Substitutions in an antibody Fv against Pedobacter MoaD

The chemical problem at this site on MoaD, a protein from Pedobacter, is its mixed surface. It is mostly beta strand, with leucine, phenylalanine and methionine side chains lying among glutamates, a lysine and a histidine. A binder has to cover the greasy parts without stripping water from polar groups and leaving them unpaired.

Target sequence: MKVEILLFGRLTEILGSTHLLLEGLADTNAVCCHLEEQFPDLKQVKYKVAVDQLIIHGNKRLTDGMTVALMPPFSGG

Starting Fv: VH: QVQLQESGPGLVKPSETLSLTCTVSGFSLIFDLLHWVRQAPGKGLEWLGVIVLGGGVHYNTPFTSRLTISVDTSKNQFSLKLSSVTAADTAVYYCARLSPGLKMHWGQGTLVTVSS VL: EIVLTQSPDFQSVTPKEKVTITCRASQSVGELLHWYQQKPDQSPKLLIKHASELVSGIPSRFSGSGSGTDFTLTINSLEAEDAATYYCQQNRLKPETFGQGTKLEIK

Here is the predicted structure of the unmutated complex.
Amino acid sequence: MKVEILLFGRLTEILGSTHLLLEGLADTNAVCCHLEEQFPDLKQVKYKVAVDQLIIHGNKRLTDGMTVALMPPFSGG
Amino acid sequence: QVQLQESGPGLVKPSETLSLTCTVSGFSLIFDLLHWVRQAPGKGLEWLGVIVLGGGVHYNTPFTSRLTISVDTSKNQFSLKLSSVTAADTAVYYCARLSPGLKMHWGQGTLVTVSS
Amino acid sequence: EIVLTQSPDFQSVTPKEKVTITCRASQSVGELLHWYQQKPDQSPKLLIKHASELVSGIPSRFSGSGSGTDFTLTINSLEAEDAATYYCQQNRLKPETFGQGTKLEIK
């Protein structure tokens, strides 16, 4: 199972990319945990999570081909 | 569904500013990647930059001092301005939108000629 | 910057034959490598995303493979409408880059 990760704002500076492709992660909590382990500076930033254009407030199960976005907590648009 | 249309002057004088607008129908205000790409006559595709709604802009390195990409959500438009143009900036300019589900939508392209 | 080098630059091929186009990245892009088709006076059209995922509506004669630095676009049983220029593109690292293009011509 593969999930595309989109990174917005200063998150692109922390992770060095605007796009990542991750696999083997069952839900959005797993995505965030994985990225925070790989990029510890991410723990120092507040960010919101969206799945397929919908901001989520809890943990969401992921299926193949879904897009997860991480964005700073300011207005997204 | 989602359609993009570039508009702007087809002829721009050297040293002036090239200005283009891309009008989007079906525009989403969340997590859109809005790109500009150009293609000089007979040449390959060149990525210029992207504006990320809620997240800022990223420009290709040669253009960082000359290129501005912006969005006007009230008009469903995003724009490109390229200052101090030369004949080397003559190209077909495309706008493009990456939508969720990794669908890429391209405009039809518009030729801009830089000439005296 | 990640340089994408395609091979060949040009190929003249007979209908119904198999065509292979390669793309080599100067450093790893994982699977964030995509293939576009562009016909004269048209905008690019996405064929393959993430190295091997066929885009909905694209004929099944197109396929992609590879990861890391070496990627291949394959057209099984080429048709006359497949005459076009093909580009690989990566979006793993800024700036996003395209290969130089491969022009296919039908004989």

Nothing here has been assayed: the structures and all effects on binding are model predictions. Binder residues carry H: for the heavy chain or L: for the light chain, numbered sequentially along each, and unprefixed residues belong to the target. Each design is built on and compared with the baseline, meaning the best design so far.

1. The H:Leu29His/L:His50Met variant is predicted to engage the target less strongly than the starting Fv. In the baseline, L:His50 in CDR-L2 rests against Glu4, while H:Leu29 in CDR-H1 has no steady target contact. Methionine may be a poorer neighbour for a carboxylate, or histidine may unsettle CDR-H1, but the variant has no reliable pose to check either idea against.

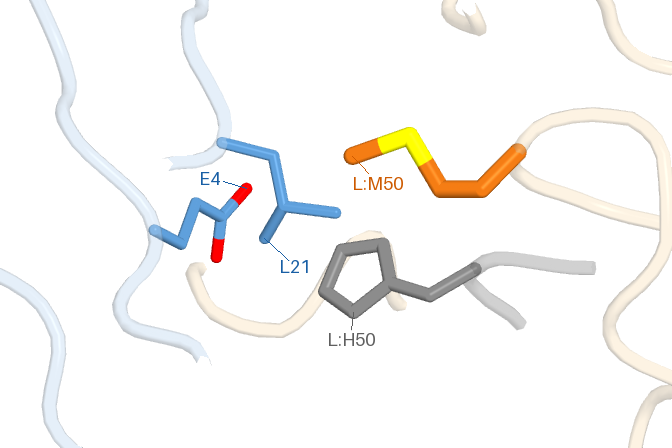
L:His50Met near Glu4 and Leu21, with the old side chain gray, the new one orange and target residues blue. These views use one predicted model apiece and draw its polar contacts as dashes; some don't hold up in repeat predictions, and the text doesn't count them.

2. Were the binder to take on H:Arg97Gly/H:Leu102Ile, the expected result would be a loss of binding. Both sit in CDR-H3, where H:Leu102 lies against Glu4 and H:Arg97 makes no lasting contact. The variant cannot be placed with confidence. A flexible glycine and a beta-branched isoleucine could each change the shape of the loop.

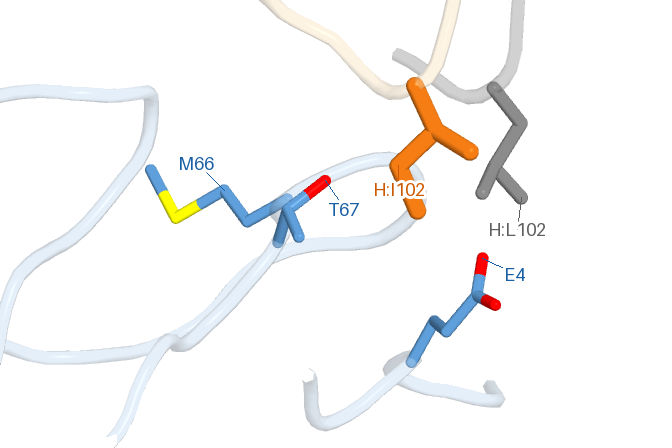
H:Leu102Ile with target residues Glu4, Met66 and Thr67.

3. The H:Phe31Arg/H:Leu98Asn variant looks, in the model, like a worse binder than the baseline. H:Phe31 in CDR-H1 covers Phe8 and Met71, whereas H:Leu98 in CDR-H3 only grazes His19. Putting a charge on that hydrophobic patch is a likely cost, though the new contacts are uncertain and neither substitution is tested alone.

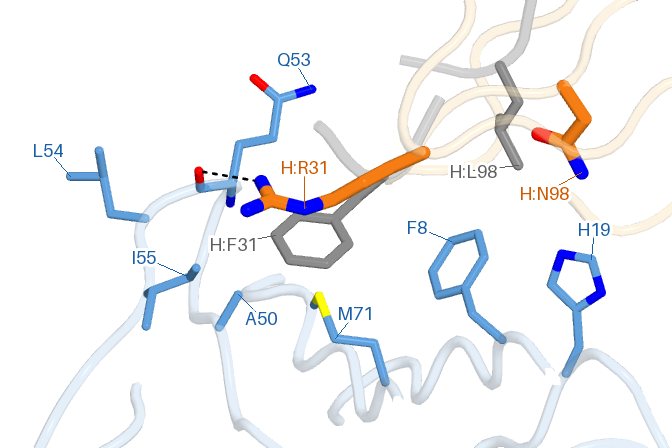
H:Phe31Arg/H:Leu98Asn among target residues including Phe8, His19, Gln53 and Met71.

4. With H:Gly54Leu/L:Arg92Asn introduced, predicted affinity falls. H:Gly54 in CDR-H2 has no regular partner on the target, and L:Arg92 in CDR-L3 just brushes Ser17. Such sparse contacts do not explain the loss, and no dependable pose emerges for the variant.

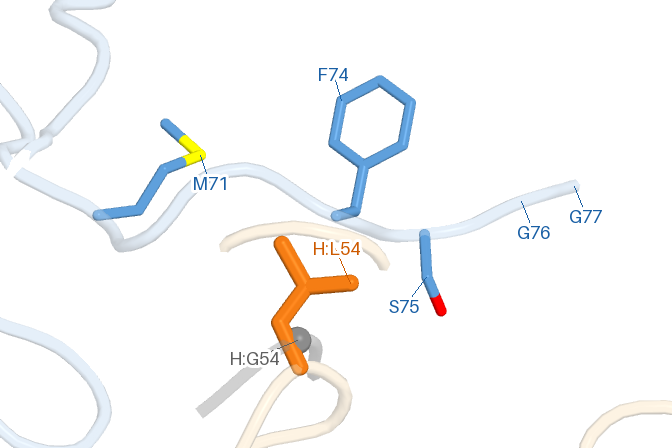
H:Gly54Leu with Met71 and the target's tail from Phe74 to Gly77.

5. Swapping in H:Leu98Gly/L:Asn91Phe is predicted to leave an about equally good binder. Glycine gives up the faint touch of H:Leu98 on His19, while the new phenylalanine in CDR-L3 leans on His19 as the asparagine does. The pose shifts: H:Asp32 and H:Arg97 hydrogen-bond to Gln53 and H:Ser99 meets Leu6, but L:Glu31 loses its packing against Lys2. Gains and losses seem to cancel, and the baseline stays.

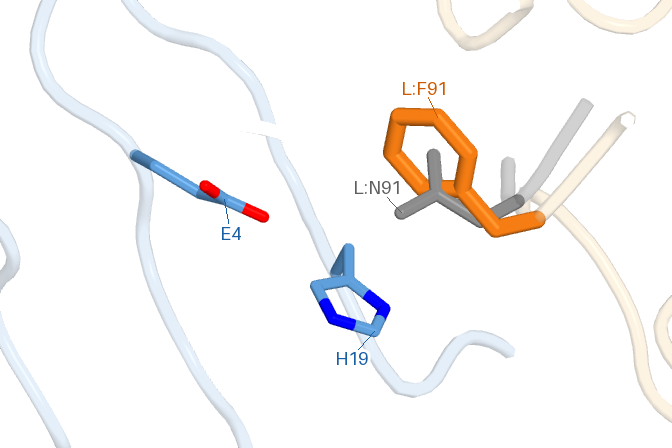
L:Asn91Phe with target residues Glu4 and His19.

6. The modelled interface after L:Leu32Arg is plausibly less stable. This CDR-L1 leucine sits against Leu21, a simple pairing of hydrocarbon side chains. Where the arginine would go is unresolved, but a charged group that is costly to dehydrate is probably a poor replacement.

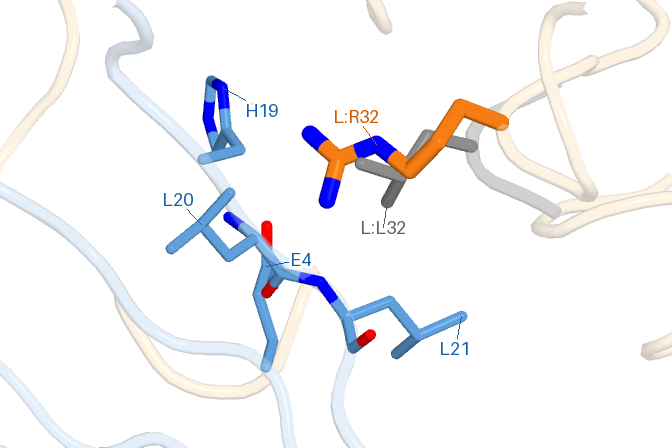
L:Leu32Arg with Glu4, His19, Leu20 and Leu21 of the target.

7. The H:Ser28Gly/L:Leu32Arg variant is computed to engage the target less strongly than the baseline. The leucine facing Leu21 is again replaced, and again the pose is uncertain. H:Ser28 in CDR-H1 has no stable contact to lose. The arginine alone is unfavourable in design 6, and the glycine does not rescue it.

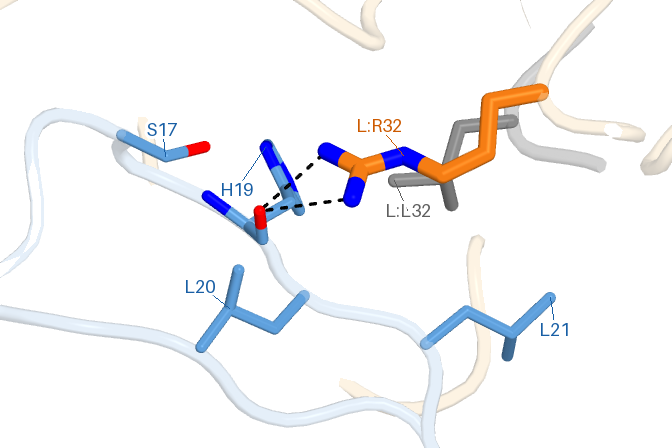
L:Leu32Arg with Ser17, His19, Leu20 and Leu21 of the target.

8. Were the binder to take on L:Arg92Ile, the predicted result would be weaker binding. The arginine only skims Ser17, and the isoleucine variant has no trustworthy placement, so contacts say little. This edge position may simply prefer a long polar side chain.

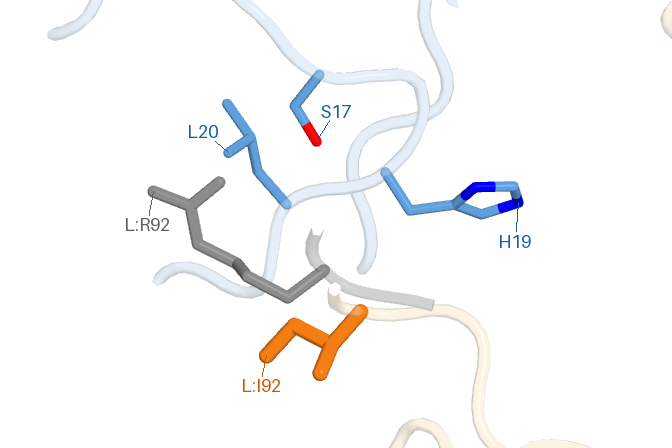
L:Arg92Ile near target residues Ser17, His19 and Leu20.

9. The H:Gly55Glu variant looks like neither a better nor a worse binder in the prediction. This CDR-H2 glycine lightly touches Gly9. The variant's binding geometry is unsettled, so the tie is weak evidence that glutamate fits here, and it is not carried forward.

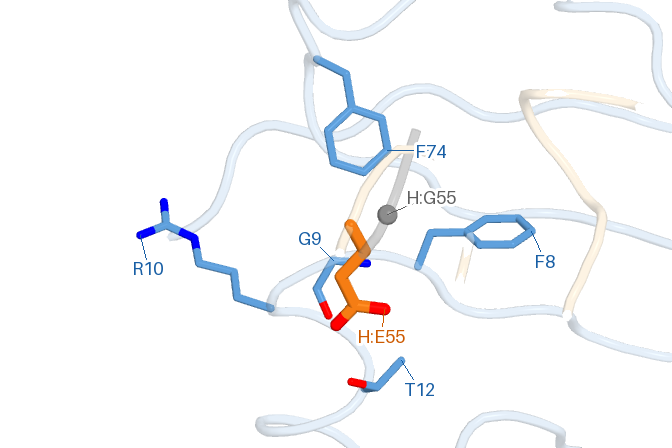
H:Gly55Glu with target residues Phe8, Gly9, Arg10, Thr12 and Phe74.

10. With H:Gly55Val/L:Asn91Ser introduced, computed affinity drops. In the baseline, H:Gly55 is just within reach of Gly9 and L:Asn91 rests on His19. Valine could strain a backbone shaped around glycine, and serine may be too short for His19, but without a credible pose both remain guesses.

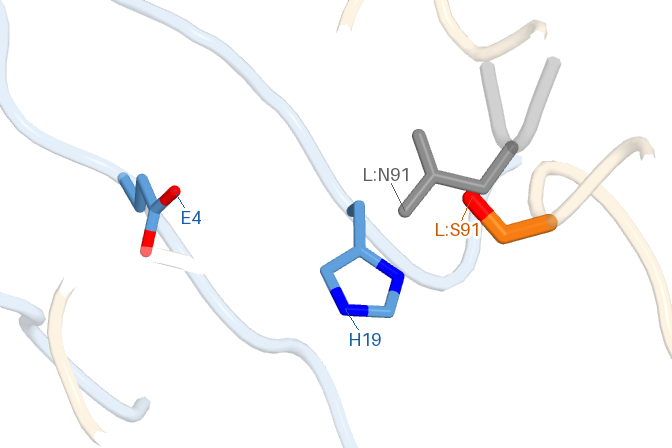
L:Asn91Ser beside Glu4 and His19 of the target.

11. Swapping in H:Ser28Glu is predicted to make a stronger binder, and this becomes the baseline. Neither serine nor glutamate holds a steady target contact from this CDR-H1 position. The gains appear in CDR-H3, where H:Ser99 hydrogen-bonds to His19 and the backbone of H:Gly101 bonds to Glu4 and Thr67. The effect therefore seems indirect, and the contacts do not show how it travels between the loops.

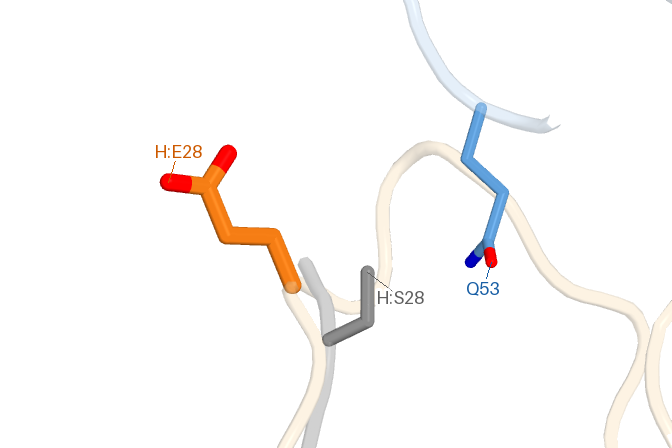
H:Ser28Glu with target residue Gln53.

12. The interface after H:Val52Leu/L:Glu31Ser is, as modelled, plausibly less stable. H:Val52 in CDR-H2 presses against Phe8, and L:Glu31 in CDR-L1 forms a salt bridge with Lys2. Serine cannot keep that charge pair, and the larger leucine may crowd Phe8. With no firm pose and both changes made together, the blame cannot be divided.

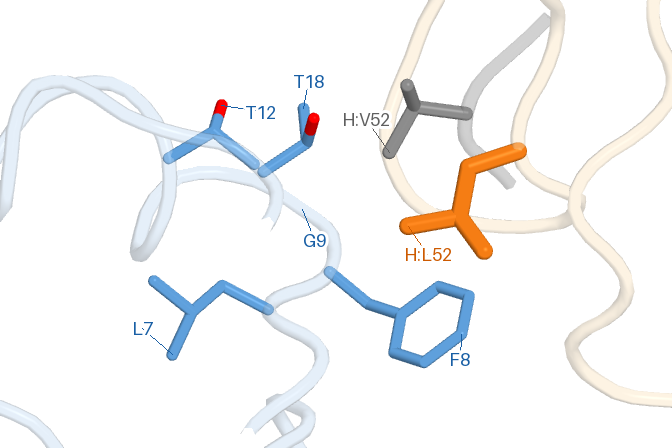
H:Val52Leu, overlaid on the earlier design's pose, with Leu7, Phe8, Gly9, Thr12 and Thr18.

13. The H:Gly54Phe variant is predicted to engage the target less strongly than the baseline. Where glycine has no steady contact, the ring makes only glancing ones with Phe74, Gly76 and Gly77 in the target's tail. H:Pro100 gains Gln53, but the hydrogen bonds from H:Ser99 to His19 and H:Gly101 to Glu4 disappear, as does the packing of H:Leu102 on Leu6. In this setting the ring seems to disturb CDR-H3 for little return.

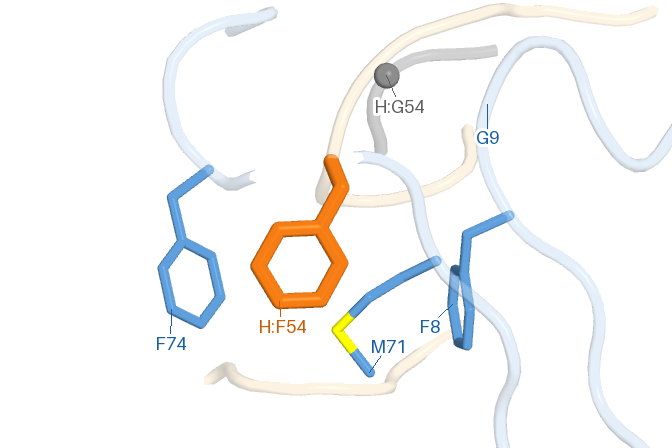
H:Gly54Phe with target residues Phe8, Gly9, Met71 and Phe74.

14. Were the binder to take on H:Leu33His/H:Leu102Tyr, the predicted result would be a large improvement in binding, so both are carried forward. In CDR-H1, H:Leu33 touches Phe8 and His19; the histidine instead lies against Leu6, Phe8 and Thr18 and hydrogen-bonds to the backbone of Leu7. In CDR-H3, H:Leu102 by now contacts Leu6 and Gln53; the tyrosine rests on His19 and bonds to Glu4 through its own backbone. Elsewhere H:His58 bonds to Thr12 and H:Pro100 settles onto Leu6 and Gln53, while H:Phe31 loses Ile55, L:Leu32 loses Leu21 and H:Ser99 loses its bond to His19. Combining packing with hydrogen bonds plausibly suits these strands, though this design cannot apportion the credit.

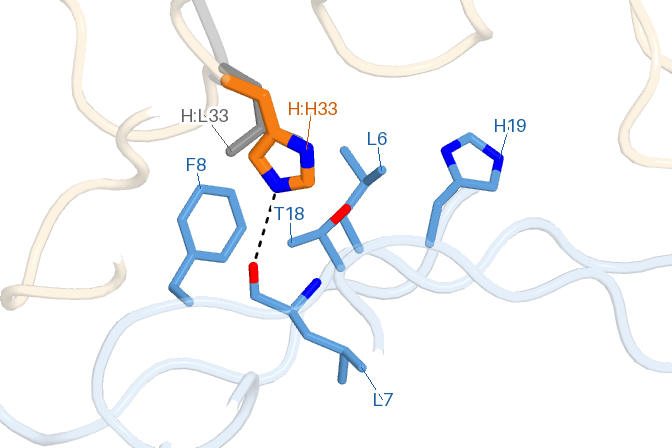
H:Leu33His with target residues Leu6, Leu7, Phe8, Thr18 and His19.

15. The H:Val52Glu variant looks like a far worse binder than the new baseline in the model. Valine gives Phe8 a compact nonpolar partner, and with glutamate no convincing pose is found. A reasonable inference is that, with CDR-H2 otherwise unchanged, the carboxylate loses water beside the ring without enough compensation.

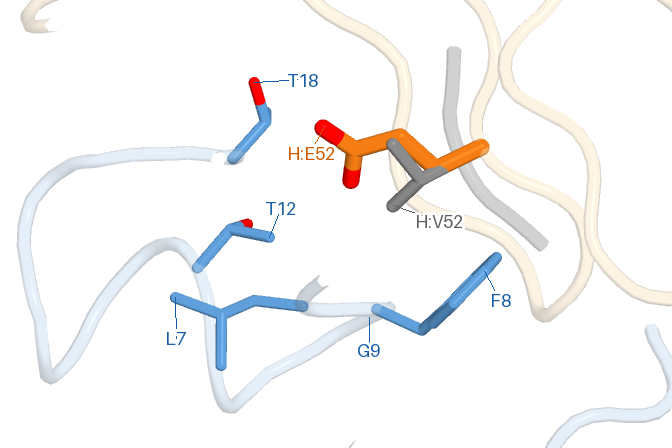
H:Val52Glu with target residues Leu7, Phe8, Gly9, Thr12 and Thr18.

16. With H:Tyr102Lys introduced, predicted affinity falls sharply. The tyrosine's packing on His19 and backbone bond to Glu4 vanish, and lysine finds no lasting partner, not even the acidic Glu4. H:Phe31 trades Ala50 for Phe8 and L:Leu32 picks up Leu20 and Leu21, but H:His33 leaves Leu6 and H:Leu53 loses its backbone pairing with Gly9. This suggests that the ring helps seat the wider interface.

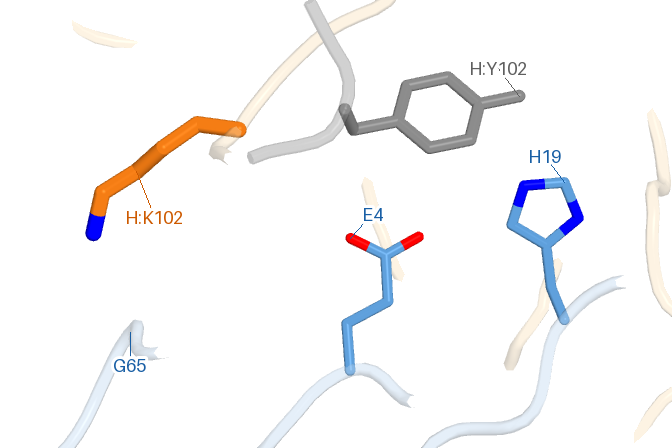
H:Tyr102Lys with Glu4, His19 and Gly65 of the target.

17. Swapping in H:Gly54Phe on the current baseline is expected to leave a roughly equally good binder. The glycine now grazes Gly9 and Arg10, whereas the ring nestles against Met71, Pro72 and Phe74. Unlike in design 13, nothing is lost elsewhere, which may be why it is tolerated. The extra packing brings no clear gain, so the baseline stands.

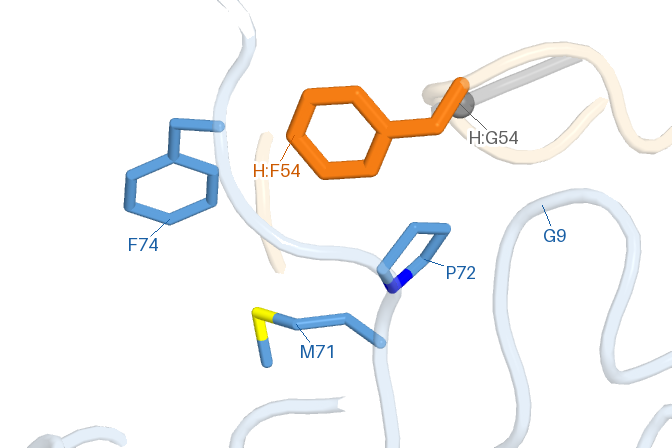
H:Gly54Phe with target residues Gly9, Met71, Pro72 and Phe74.

18. The modelled interface after H:Val52Glu/H:Gly54Phe is plausibly more stable, and the pair is kept. H:Glu52 retains valine's contact with Phe8 and adds a hydrogen bond to the backbone of Gly9. H:Phe54 replaces glycine's faint contacts by covering Phe8, Met71 and Pro72. H:Phe31 regains Phe8 and H:His58 engages Glu13, while H:His33 loses Leu6, H:Leu53 its bond to Gly9, and L:Asn91 its contact with His19. On this same baseline the glutamate alone is very harmful and the phenylalanine neutral, so the benefit belongs to the combination. Perhaps the ring holds the loop where the carboxylate can reach its backbone partner.

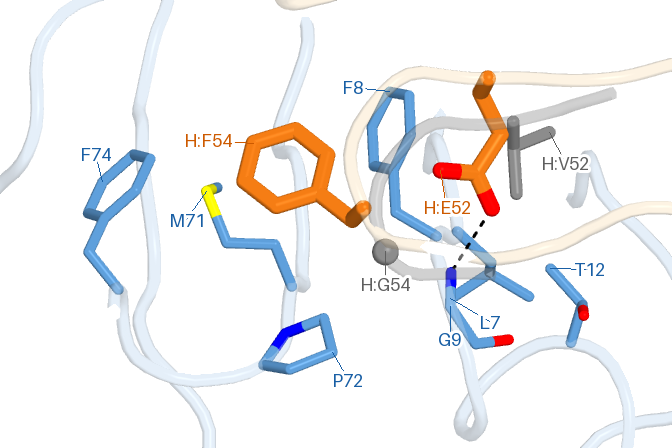
H:Val52Glu/H:Gly54Phe among target residues including Phe8, Gly9, Met71 and Pro72.

The best of the series is design 18, which carries H:Ser28Glu/H:Leu33His/H:Val52Glu/H:Gly54Phe/H:Leu102Tyr and an unchanged light chain. It is predicted to bind far better than the starting Fv, and its interface is modelled with confidence.

Final Fv: VH: QVQLQESGPGLVKPSETLSLTCTVSGFELIFDHLHWVRQAPGKGLEWLGVIELFGGVHYNTPFTSRLTISVDTSKNQFSLKLSSVTAADTAVYYCARLSPGYKMHWGQGTLVTVSS VL: EIVLTQSPDFQSVTPKEKVTITCRASQSVGELLHWYQQKPDQSPKLLIKHASELVSGIPSRFSGSGSGTDFTLTINSLEAEDAATYYCQQNRLKPETFGQGTKLEIK

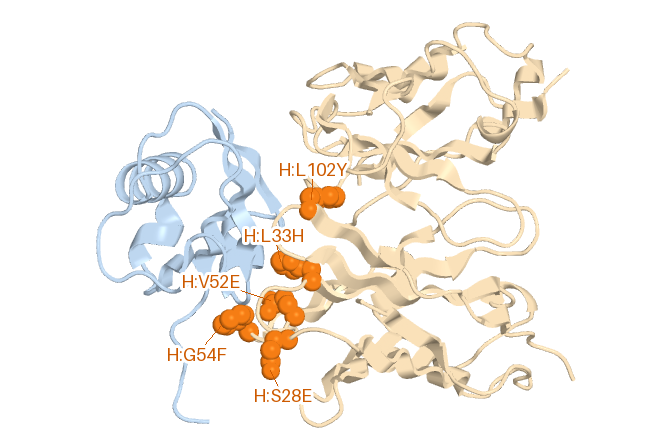
The whole final complex, with the target pale blue, the binder pale orange and side chains that differ from the start as orange spheres.

For this target, the predictions favour aromatic cover over Phe8 and Met71, supplied by H:Phe31 and H:Phe54. Beside it they favour side chains that both pack and hydrogen-bond: H:His33 to the Leu7 backbone, H:Glu52 to the Gly9 backbone, and H:His58 to Thr12 and Glu13. In CDR-H3, the preferred arrangement puts H:Pro100 on Leu6 and the H:Tyr102 ring on His19, with the loop's backbone bonded to Glu4 and Thr67. H:Glu28 is favoured too, despite having no steady contact.

The modelled light chain adds salt bridges from L:Glu31 to Lys2 and L:Lys94 to Glu13, although L:Glu31 also sits near the like-charged Glu23. L:Leu32 provides nonpolar contact with His19 and Leu20, and L:His50 bonds to His19 while resting on Leu21.

The predictions disfavour arginine in place of L:Leu32, lysine in place of H:Tyr102, isoleucine in place of L:Arg92, and H:Glu52 without H:Phe54. That last case argues for judging neighbouring substitutions together, since a side chain that is costly alone can help once it has the right neighbour.